# Reading a nanobody interface on phosphopantetheine adenylyltransferase

The target is phosphopantetheine adenylyltransferase, an enzyme of coenzyme A biosynthesis. The site considered here draws on several helices, short stretches of strand and the loops between them.

Target sequence: MRKIALFPGSFDPMTNGHLNLIERSAKLFDEVIIGVFINTSKQTLFTPEEKKYLIEEATKEMPNVRVIMQETQLTVESAKSLGANFLIRGIRNVKDYEYEKDIAKMNQHLAPEIETVFLLAEEPYAHVSSSLLKEVLRFGGDVSDYLPPNIYHALKQKKNDWS

The binder is a nanobody, a single antibody domain with three binding loops, CDR1 to CDR3.

Starting sequence: EVQLVESGGGVVQPGGSLRLSCAASGFTISFARVYWYRQAAGIERELIASISSDDYTIYVDSVKGRFTISRDNSENTMYLQMNSLRAEDTGLYYCAALEYDNPYTGDGDPEYWGQGTLVTVSS

Co-folded model of the target and the binder:
Amino acid sequence: MRKIALFPGSFDPMTNGHLNLIERSAKLFDEVIIGVFINTSKQTLFTPEEKKYLIEEATKEMPNVRVIMQETQLTVESAKSLGANFLIRGIRNVKDYEYEKDIAKMNQHLAPEIETVFLLAEEPYAHVSSSLLKEVLRFGGDVSDYLPPNIYHALKQKKNDWS
Amino acid sequence: EVQLVESGGGVVQPGGSLRLSCAASGFTISFARVYWYRQAAGIERELIASISSDDYTIYVDSVKGRFTISRDNSENTMYLQMNSLRAEDTGLYYCAALEYDNPYTGDGDPEYWGQGTLVTVSS
């Protein structure tokens, strides 16, 4: 029985925290699908095409990882359509678990055949989110330690074009 | 339905103080990242302060030491204490929120916005 896991998110941008969890998941499952949902009602830093390319480049050394762009829909419906039988969620702390457990219970109700797996964030990544990185960047801070190198470079080029 | 409702704006003299409130309904702020923005006439809306779900605060340089962002999770309300007000602080002040402040979800931008409360600092 193949163990196929879906790691869903917006990845705007993908961070070293995301990459760490993806790398760890790739060692646990036969295949990891990075499910990038597209929300056409919101503007993002990168176009869907740019985002897919950047994530594929950041994960190219992991042959059992693939990137799928998907429309916004119920996460369990995405997992079913992709043949995934696991959902991967990252948690930093007790507060994340408190929020995530209710989502996991709802997902189990909707699709009992799909199991949610929580991975704990490792220390250098436990306090870093895409939203915090965007704020640090807006205030002129250096975010290079928190991003895959190709994504950091692409983000710097976007910031230079903002003026 | 989700709502953010600001209050506490008004007219104040330079050097004065105001306390803005933002009452949230339809979600709990305990998991949220909360923001204050301001918009002066003819200028794009600017982020001035944020507070994370773990109460970590960030301020823009122009308000550091004068403004304090805070929240009261039991009242589902966030605040902006503004001290030593200056004429350039005049503008429309918005609260905003990202409901779930987690590094592995969302796009990182605020999901919900208030309609704003006007602050006028006049000599």

All structures and binding effects described here are computed, with none measured in the laboratory. Residues are numbered sequentially along each chain, without an antibody numbering scheme. Each step makes one mutation in the parent sequence, meaning the best binder design so far.

## CDR3 and the target's loops

Step 1. Consider Asp107 to Ile in CDR3. Does it raise, lower or preserve predicted binding?

Result: It lowers predicted binding. Asp107 forms a salt bridge with target Lys42, whereas Ile only grazes target Ser10. Binder Pro103 and Tyr104 pick up contacts, but these apparently cannot replace the charge pair. Asp107 stays.

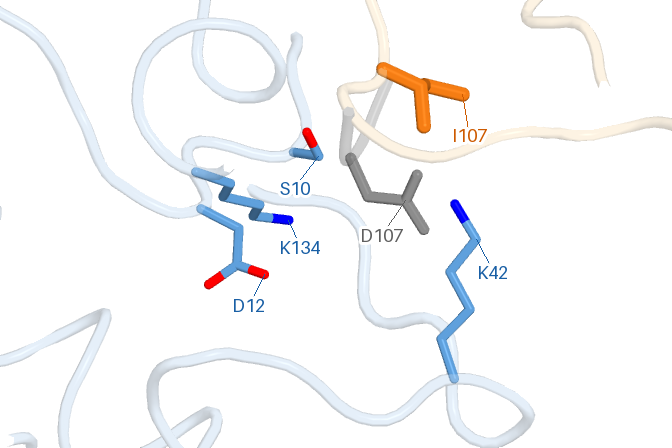
Asp107 to Ile, with the old side chain in gray, the new one in orange, and target Ser10, Asp12, Lys42 and Lys134 in blue. Dashes in these pictures mark polar contacts in a single prediction; the text counts only contacts that most of the models share.

Step 2. Is the CDR3 variant Asp101 to Gln predicted to bind more strongly or more weakly than the parent sequence?

Result: Far more weakly, by prediction. Asp101 has a backbone hydrogen bond with target Arg92. The Gln variant cannot be placed reliably on the target, so its contacts offer no explanation.

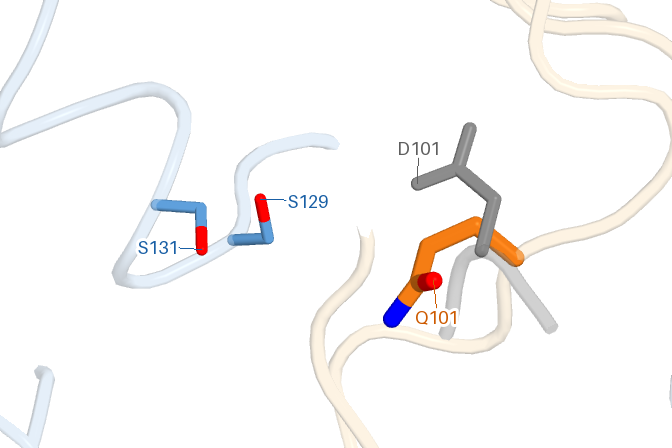
Asp101 to Gln, shown with target Ser129 and Ser131.

Step 3. Would you rate Glu111 to Asp, late in CDR3, as positive, negative or null for predicted affinity?

Result: Positive, most likely. Glu111 has no consistent contact with the target, while Asp forms a salt bridge with target Lys42. Since the charge is unchanged, the shorter side chain probably positions it better. Binder Arg33, Leu47 and Ile58 also gain contacts with target Ser131, Arg138 and Glu135, respectively, although binder Asn102 loses its hydrogen bond to target Glu100. Asp111 joins the parent sequence.

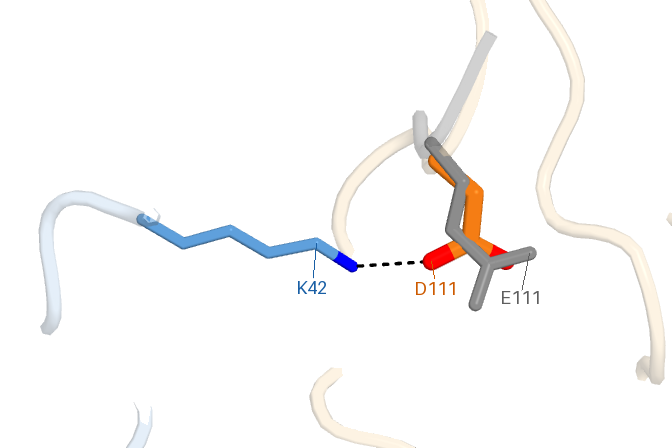
Glu111 to Asp, shown with target Lys42.

Step 4. If the binder carried Pro110 to Leu in CDR3, would its predicted binding get stronger?

Result: No, it is predicted to weaken sharply. Pro110 only brushes target Lys42, and Leu finds no lasting partner. Elsewhere, binder Arg33 loses its packing against target Ser131 and Glu135, along with its salt bridge to the latter. Proline restricts the backbone, so it may hold a loop shape that supports other contacts.

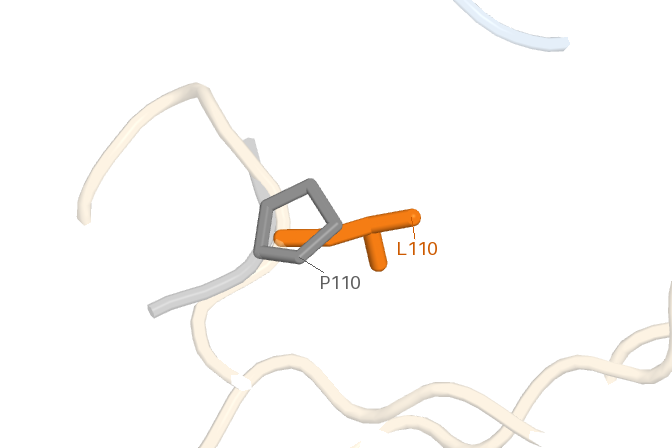
Pro110 to Leu, with no target residue near enough to be drawn.

## The CDR3 aromatics

Step 5. Consider Tyr104 to Arg, in the middle of CDR3. Does it raise, lower or preserve modelled binding?

Result: It lowers modelled binding greatly. Tyr104 nestles among target Phe7, Gly17, His18, Leu21, Gly90 and Ala121, with a backbone hydrogen bond to His18. The Arg variant has no trustworthy placement, but a charged group plausibly suits this largely nonpolar pocket poorly.

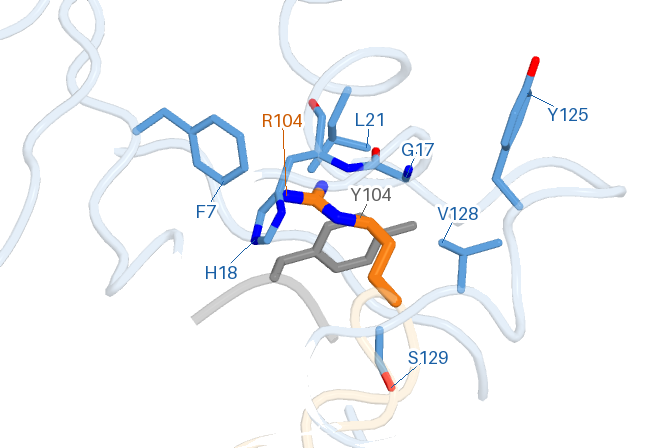
Tyr104 to Arg, laid onto the parent's pose, with target residues including Phe7, Gly17, His18 and Leu21.

Step 6. Is the CDR3 variant Tyr100 to Arg expected to be a stronger or weaker binder than the parent sequence?

Result: It is expected to be much weaker. Tyr100 lies against target Tyr99 and Glu100 and hydrogen bonds to the glutamate. Arg keeps only the Tyr99 contact, forming no salt bridge despite its complementary charge. Binder Asn102 trades its hydrogen bond to the target's Gly90 backbone for one to Glu100, and binder Tyr104 loses touch with target Ala121. Tyrosine's ring and hydroxyl seem to fit here better than a flexible cation.

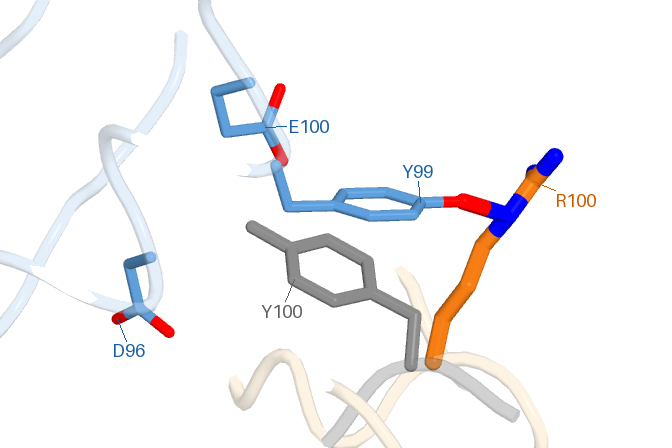
Tyr100 to Arg, shown with target Asp96, Tyr99 and Glu100.

## The target's Ser130 helix and Phe7 pocket

Step 7. Would you rate Ser50 to Arg, in CDR2, as positive, negative or null for computed affinity?

Result: Negative, most likely. Ser50 hydrogen bonds to target Glu135, while Arg rests against target Leu132 instead. Binder Arg33 also loses its salt bridge to Glu135 and its packing on that helix. The bulky new cation may disturb a charge pair that is already in place.

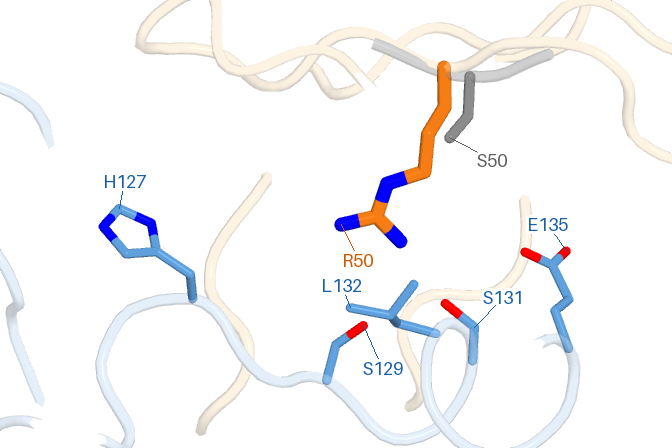
Ser50 to Arg, with target residues including Ser131, Leu132 and Glu135.

Step 8. If the binder carried Gly108 to Thr in CDR3, would its modelled binding get stronger?

Result: No, modelled binding weakens instead. Gly108 skims target Ser130, Ser131 and Lys134. Thr settles against Ser130 and makes a backbone hydrogen bond to Ser131, and contacts appear elsewhere too. However, binder Arg33 loses packing with target Ser131 and Glu135, as does binder Leu47 with target Arg138. Making room for Thr may cost more along the helix than it returns locally.

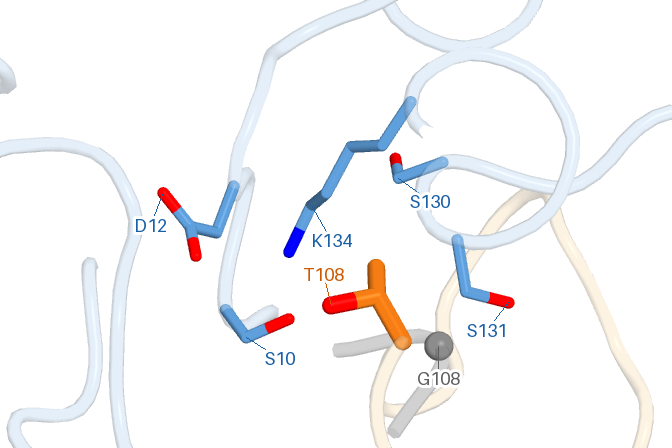
Gly108 to Thr, with target residues including Ser130, Ser131 and Lys134.

Step 9. Consider Tyr104 to His in CDR3. Does it raise, lower or preserve predicted binding?

Result: It lowers predicted binding by a wide margin. His still meets target Phe7 and Gly90, adding contact with Arg89 and a hydrogen bond to the Gly90 backbone. It gives up tyrosine's contacts with target Gly17, His18, Leu21 and Ala121. Other parts of the interface rearrange too, but a likely cause is that the smaller ring leaves the pocket partly empty.

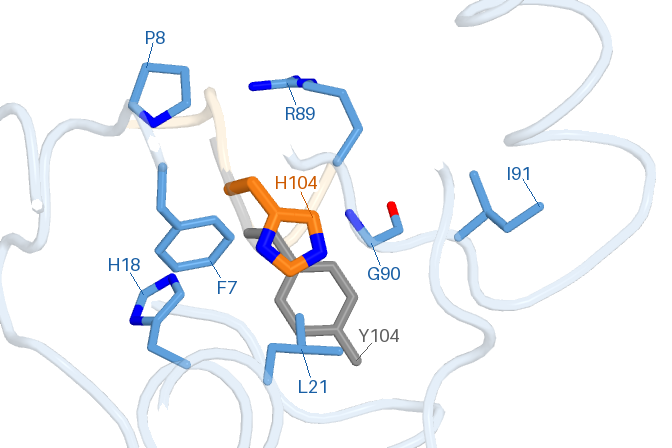
Tyr104 to His, with target residues including Phe7, Leu21, Arg89 and Gly90.

Step 10. Is the CDR3 variant Gly106 to Asp predicted to be a stronger or weaker binder than the parent sequence?

Result: Stronger, by prediction. Gly106 has only glancing contact with target Ser10 and Ser130, whereas Asp hydrogen bonds to target Ser131. That serine lies near the start of a helix, where a negative charge is often welcome. This apparently outweighs the loss of binder Thr105's contacts with target Ser10 and Arg89, and of binder Tyr104's packing with target His18. The parent sequence now carries Asp106 and Asp111.

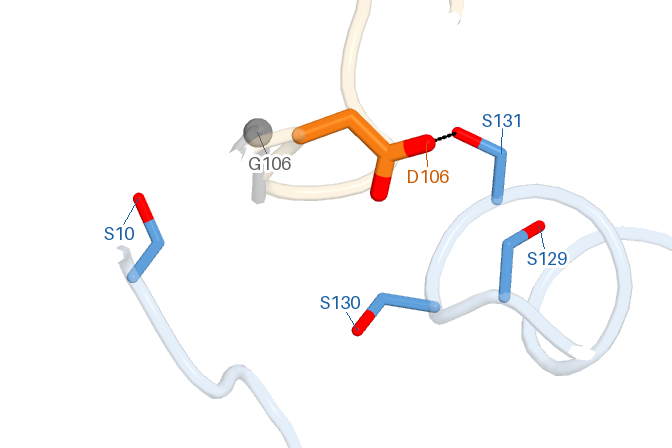
Gly106 to Asp, shown with target Ser10, Ser129, Ser130 and Ser131.

Step 11. Would you rate Tyr104 to Gln, in CDR3, as positive, negative or null for predicted affinity?

Result: Negative, most likely. Gln retains the contact with target Phe7 and the backbone hydrogen bond to His18. It also touches target Arg89 and hydrogen bonds to the backbones of Pro8, Ile88 and Gly90. Yet packing against target Gly17, Leu21, Gly90 and Ala121 disappears, suggesting that polar bonds cannot fully substitute for a ring that fills the pocket.

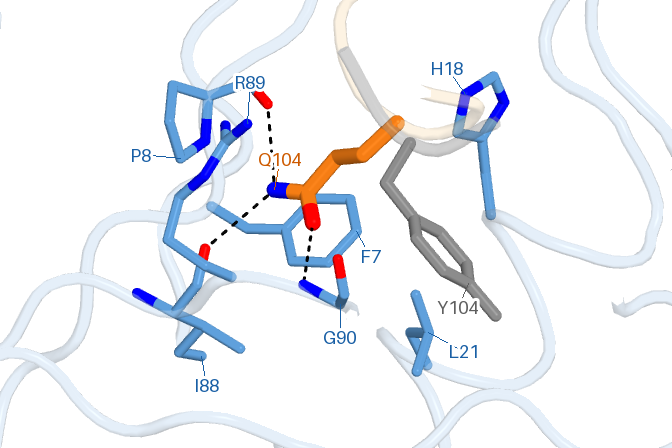
Tyr104 to Gln, with target residues including Phe7, Pro8, Ile88 and Gly90.

## Around the target's Arg92 and Tyr99

Step 12. If the binder carried Asp101 to Glu in CDR3, would its computed binding get stronger?

Result: No, computed binding weakens. Glu preserves both the charge and the backbone hydrogen bond to target Arg92, so the local contacts do not explain the drop. Binder Arg33 and Asp106 lose their contacts with target Ser131, while CDR3 gains others with target Ser10 and Lys42. Taken with the Gln variant, this suggests that a longer side chain fits poorly here.

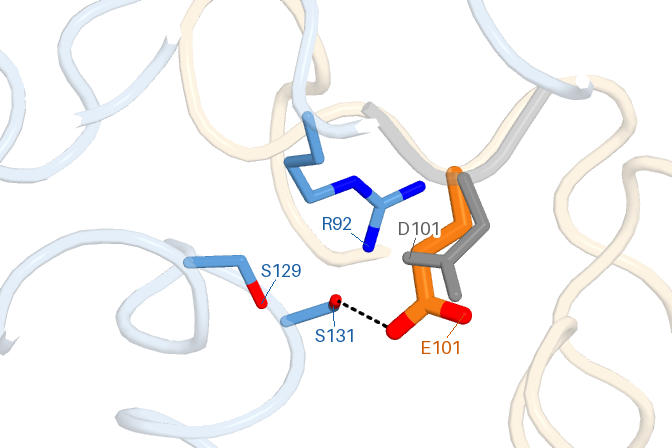
Asp101 to Glu, shown with target Arg92, Ser129 and Ser131.

Step 13. Consider Pro103 to Gly in CDR3. Does it raise, lower or preserve expected binding?

Result: It lowers expected binding. Pro103 sits against target Arg92 and Ser129 and makes a backbone hydrogen bond to His18. Gly keeps only faint contact with them. Despite some gains elsewhere, binder Ser30 and Ser53 lose their backbone hydrogen bonds to target Lys95. Removing the ring probably sacrifices both packing and loop stiffness.

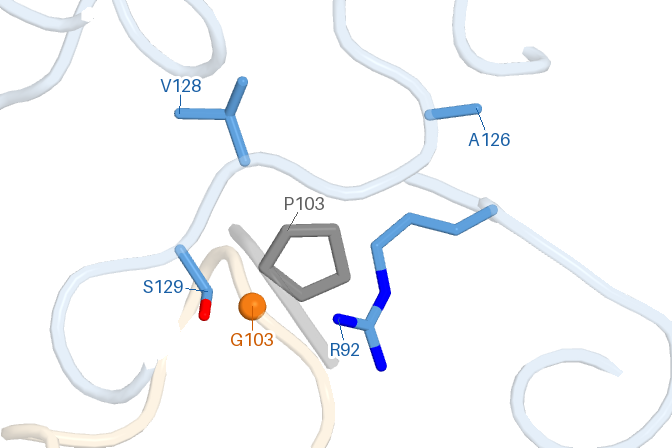
Pro103 to Gly, shown with target Arg92, Ala126, Val128 and Ser129.

Step 14. Is the CDR3 variant Tyr100 to Lys modelled as a stronger or weaker binder than the parent sequence?

Result: It is modelled as far weaker. Like Arg, Lys stays against target Tyr99 but loses tyrosine's packing and hydrogen bond with target Glu100. Binder Asn102 takes up a bond to that glutamate, apparently without making up the difference.

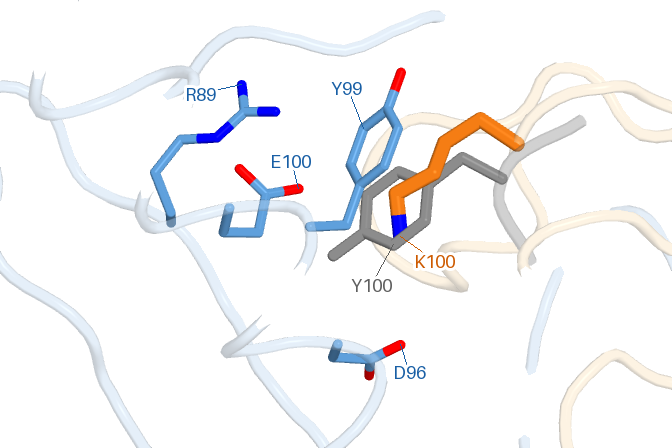
Tyr100 to Lys, shown with target Arg89, Asp96, Tyr99 and Glu100.

Step 15. Would you rate Pro103 to Ile, in CDR3, as positive, negative or null for modelled affinity?

Result: Negative, most likely. Ile maintains proline's packing with target Arg92 and Ser129 and reaches Ala126, but the backbone hydrogen bond to target His18 is gone. Nonpolar bulk alone seems unable to reproduce what proline's geometry provides.

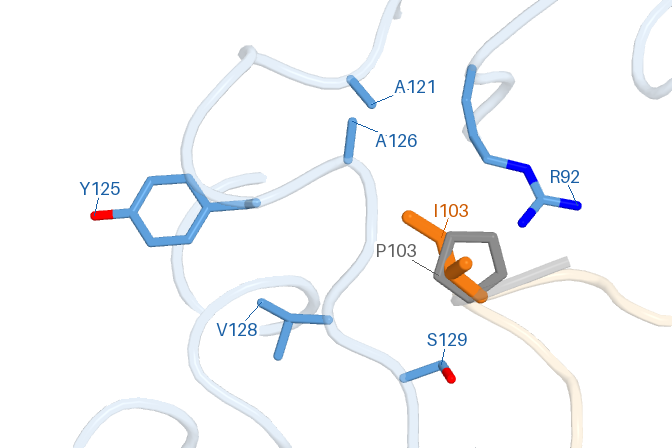
Pro103 to Ile, with target residues including Arg92, Ala126 and Ser129.

Step 16. If the binder carried Phe31 to Ser in CDR1, would its predicted binding get stronger?

Result: No, it is predicted to weaken greatly. Phe31 covers target Lys95, Glu98 and Tyr99 on a helix face, while Ser scarcely reaches Lys95. Binder Arg33 and Leu47 also lose packing with target Glu135 and Arg138, respectively. The broad ring probably supplies a contact surface that a small polar side chain cannot.

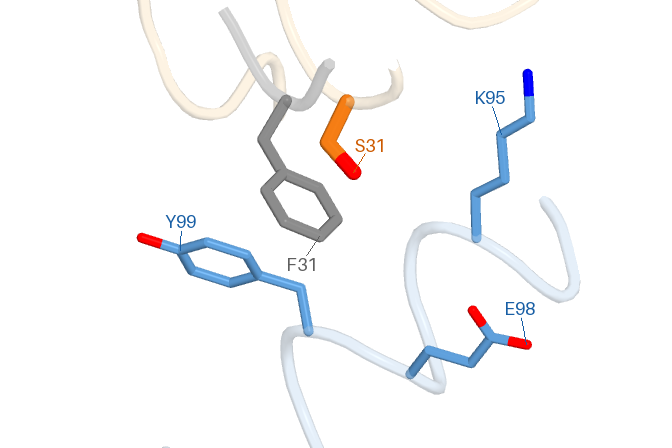
Phe31 to Ser, shown with target Lys95, Glu98 and Tyr99.

Step 17. Consider Pro103 to Asn in CDR3. Does it raise, lower or preserve computed binding?

Result: It lowers computed binding. Asn keeps proline's contacts, adds packing with target Val128, and hydrogen bonds to target Arg92 and the backbones of Ala126 and Val128. Binder Tyr104 gains packing with target His18 and loses it with Ala121. These contacts do not readily explain the decline, though lost rigidity would fit Gly, Ile and Asn alike.

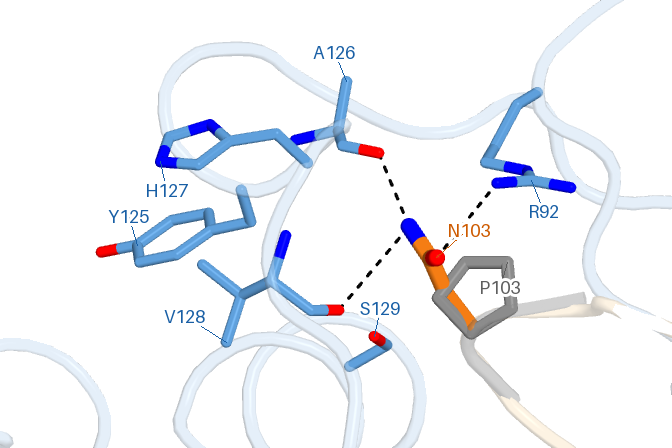
Pro103 to Asn, with target residues including Arg92, Ala126, Val128 and Ser129.

## The whole interface

The best design of the series combines Glu111 to Asp with Gly106 to Asp. It ranks far above the starting sequence in predicted binding, with moderate confidence in the modelled interface.

Final sequence: EVQLVESGGGVVQPGGSLRLSCAASGFTISFARVYWYRQAAGIERELIASISSDDYTIYVDSVKGRFTISRDNSENTMYLQMNSLRAEDTGLYYCAALEYDNPYTDDGDPDYWGQGTLVTVSS

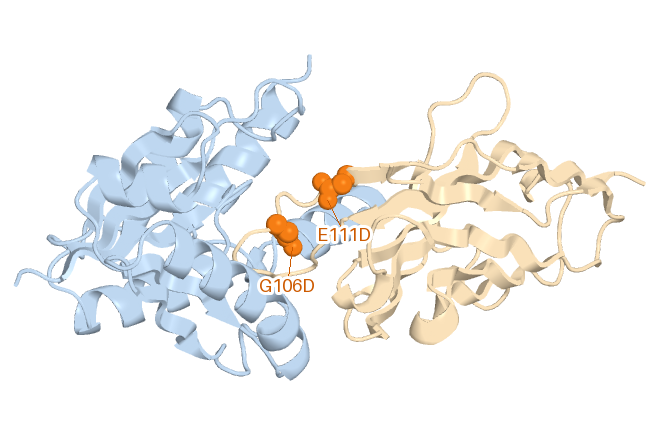
The final complex, with the target in pale blue, the binder in pale orange, and binder side chains Asp106 and Asp111 as orange spheres.

The predictions favor large aromatic side chains at three binder positions: Phe31 against target Lys95, Glu98 and Tyr99, Tyr100 against target Tyr99 and Glu100, and Tyr104 in the pocket around target Phe7 and Leu21. They also favor short acidic residues in CDR3, with Asp107 and Asp111 pairing with target Lys42, Asp106 bonding to target Ser131, and Asp101 preferred over longer alternatives. Binder Pro103 and Pro110 appear to support the loop's shape, while the small Ser50 and Gly108 may leave binder Arg33 free to engage target Glu135.

The predictions argue against exchanging those aromatics for cations or smaller polar residues, replacing the prolines, removing the charge at binder position 107, or adding bulk at positions 50 and 108. New hydrogen bonds alone are a poor guide, since several variants gain them and still fall behind their parent sequence in predicted binding.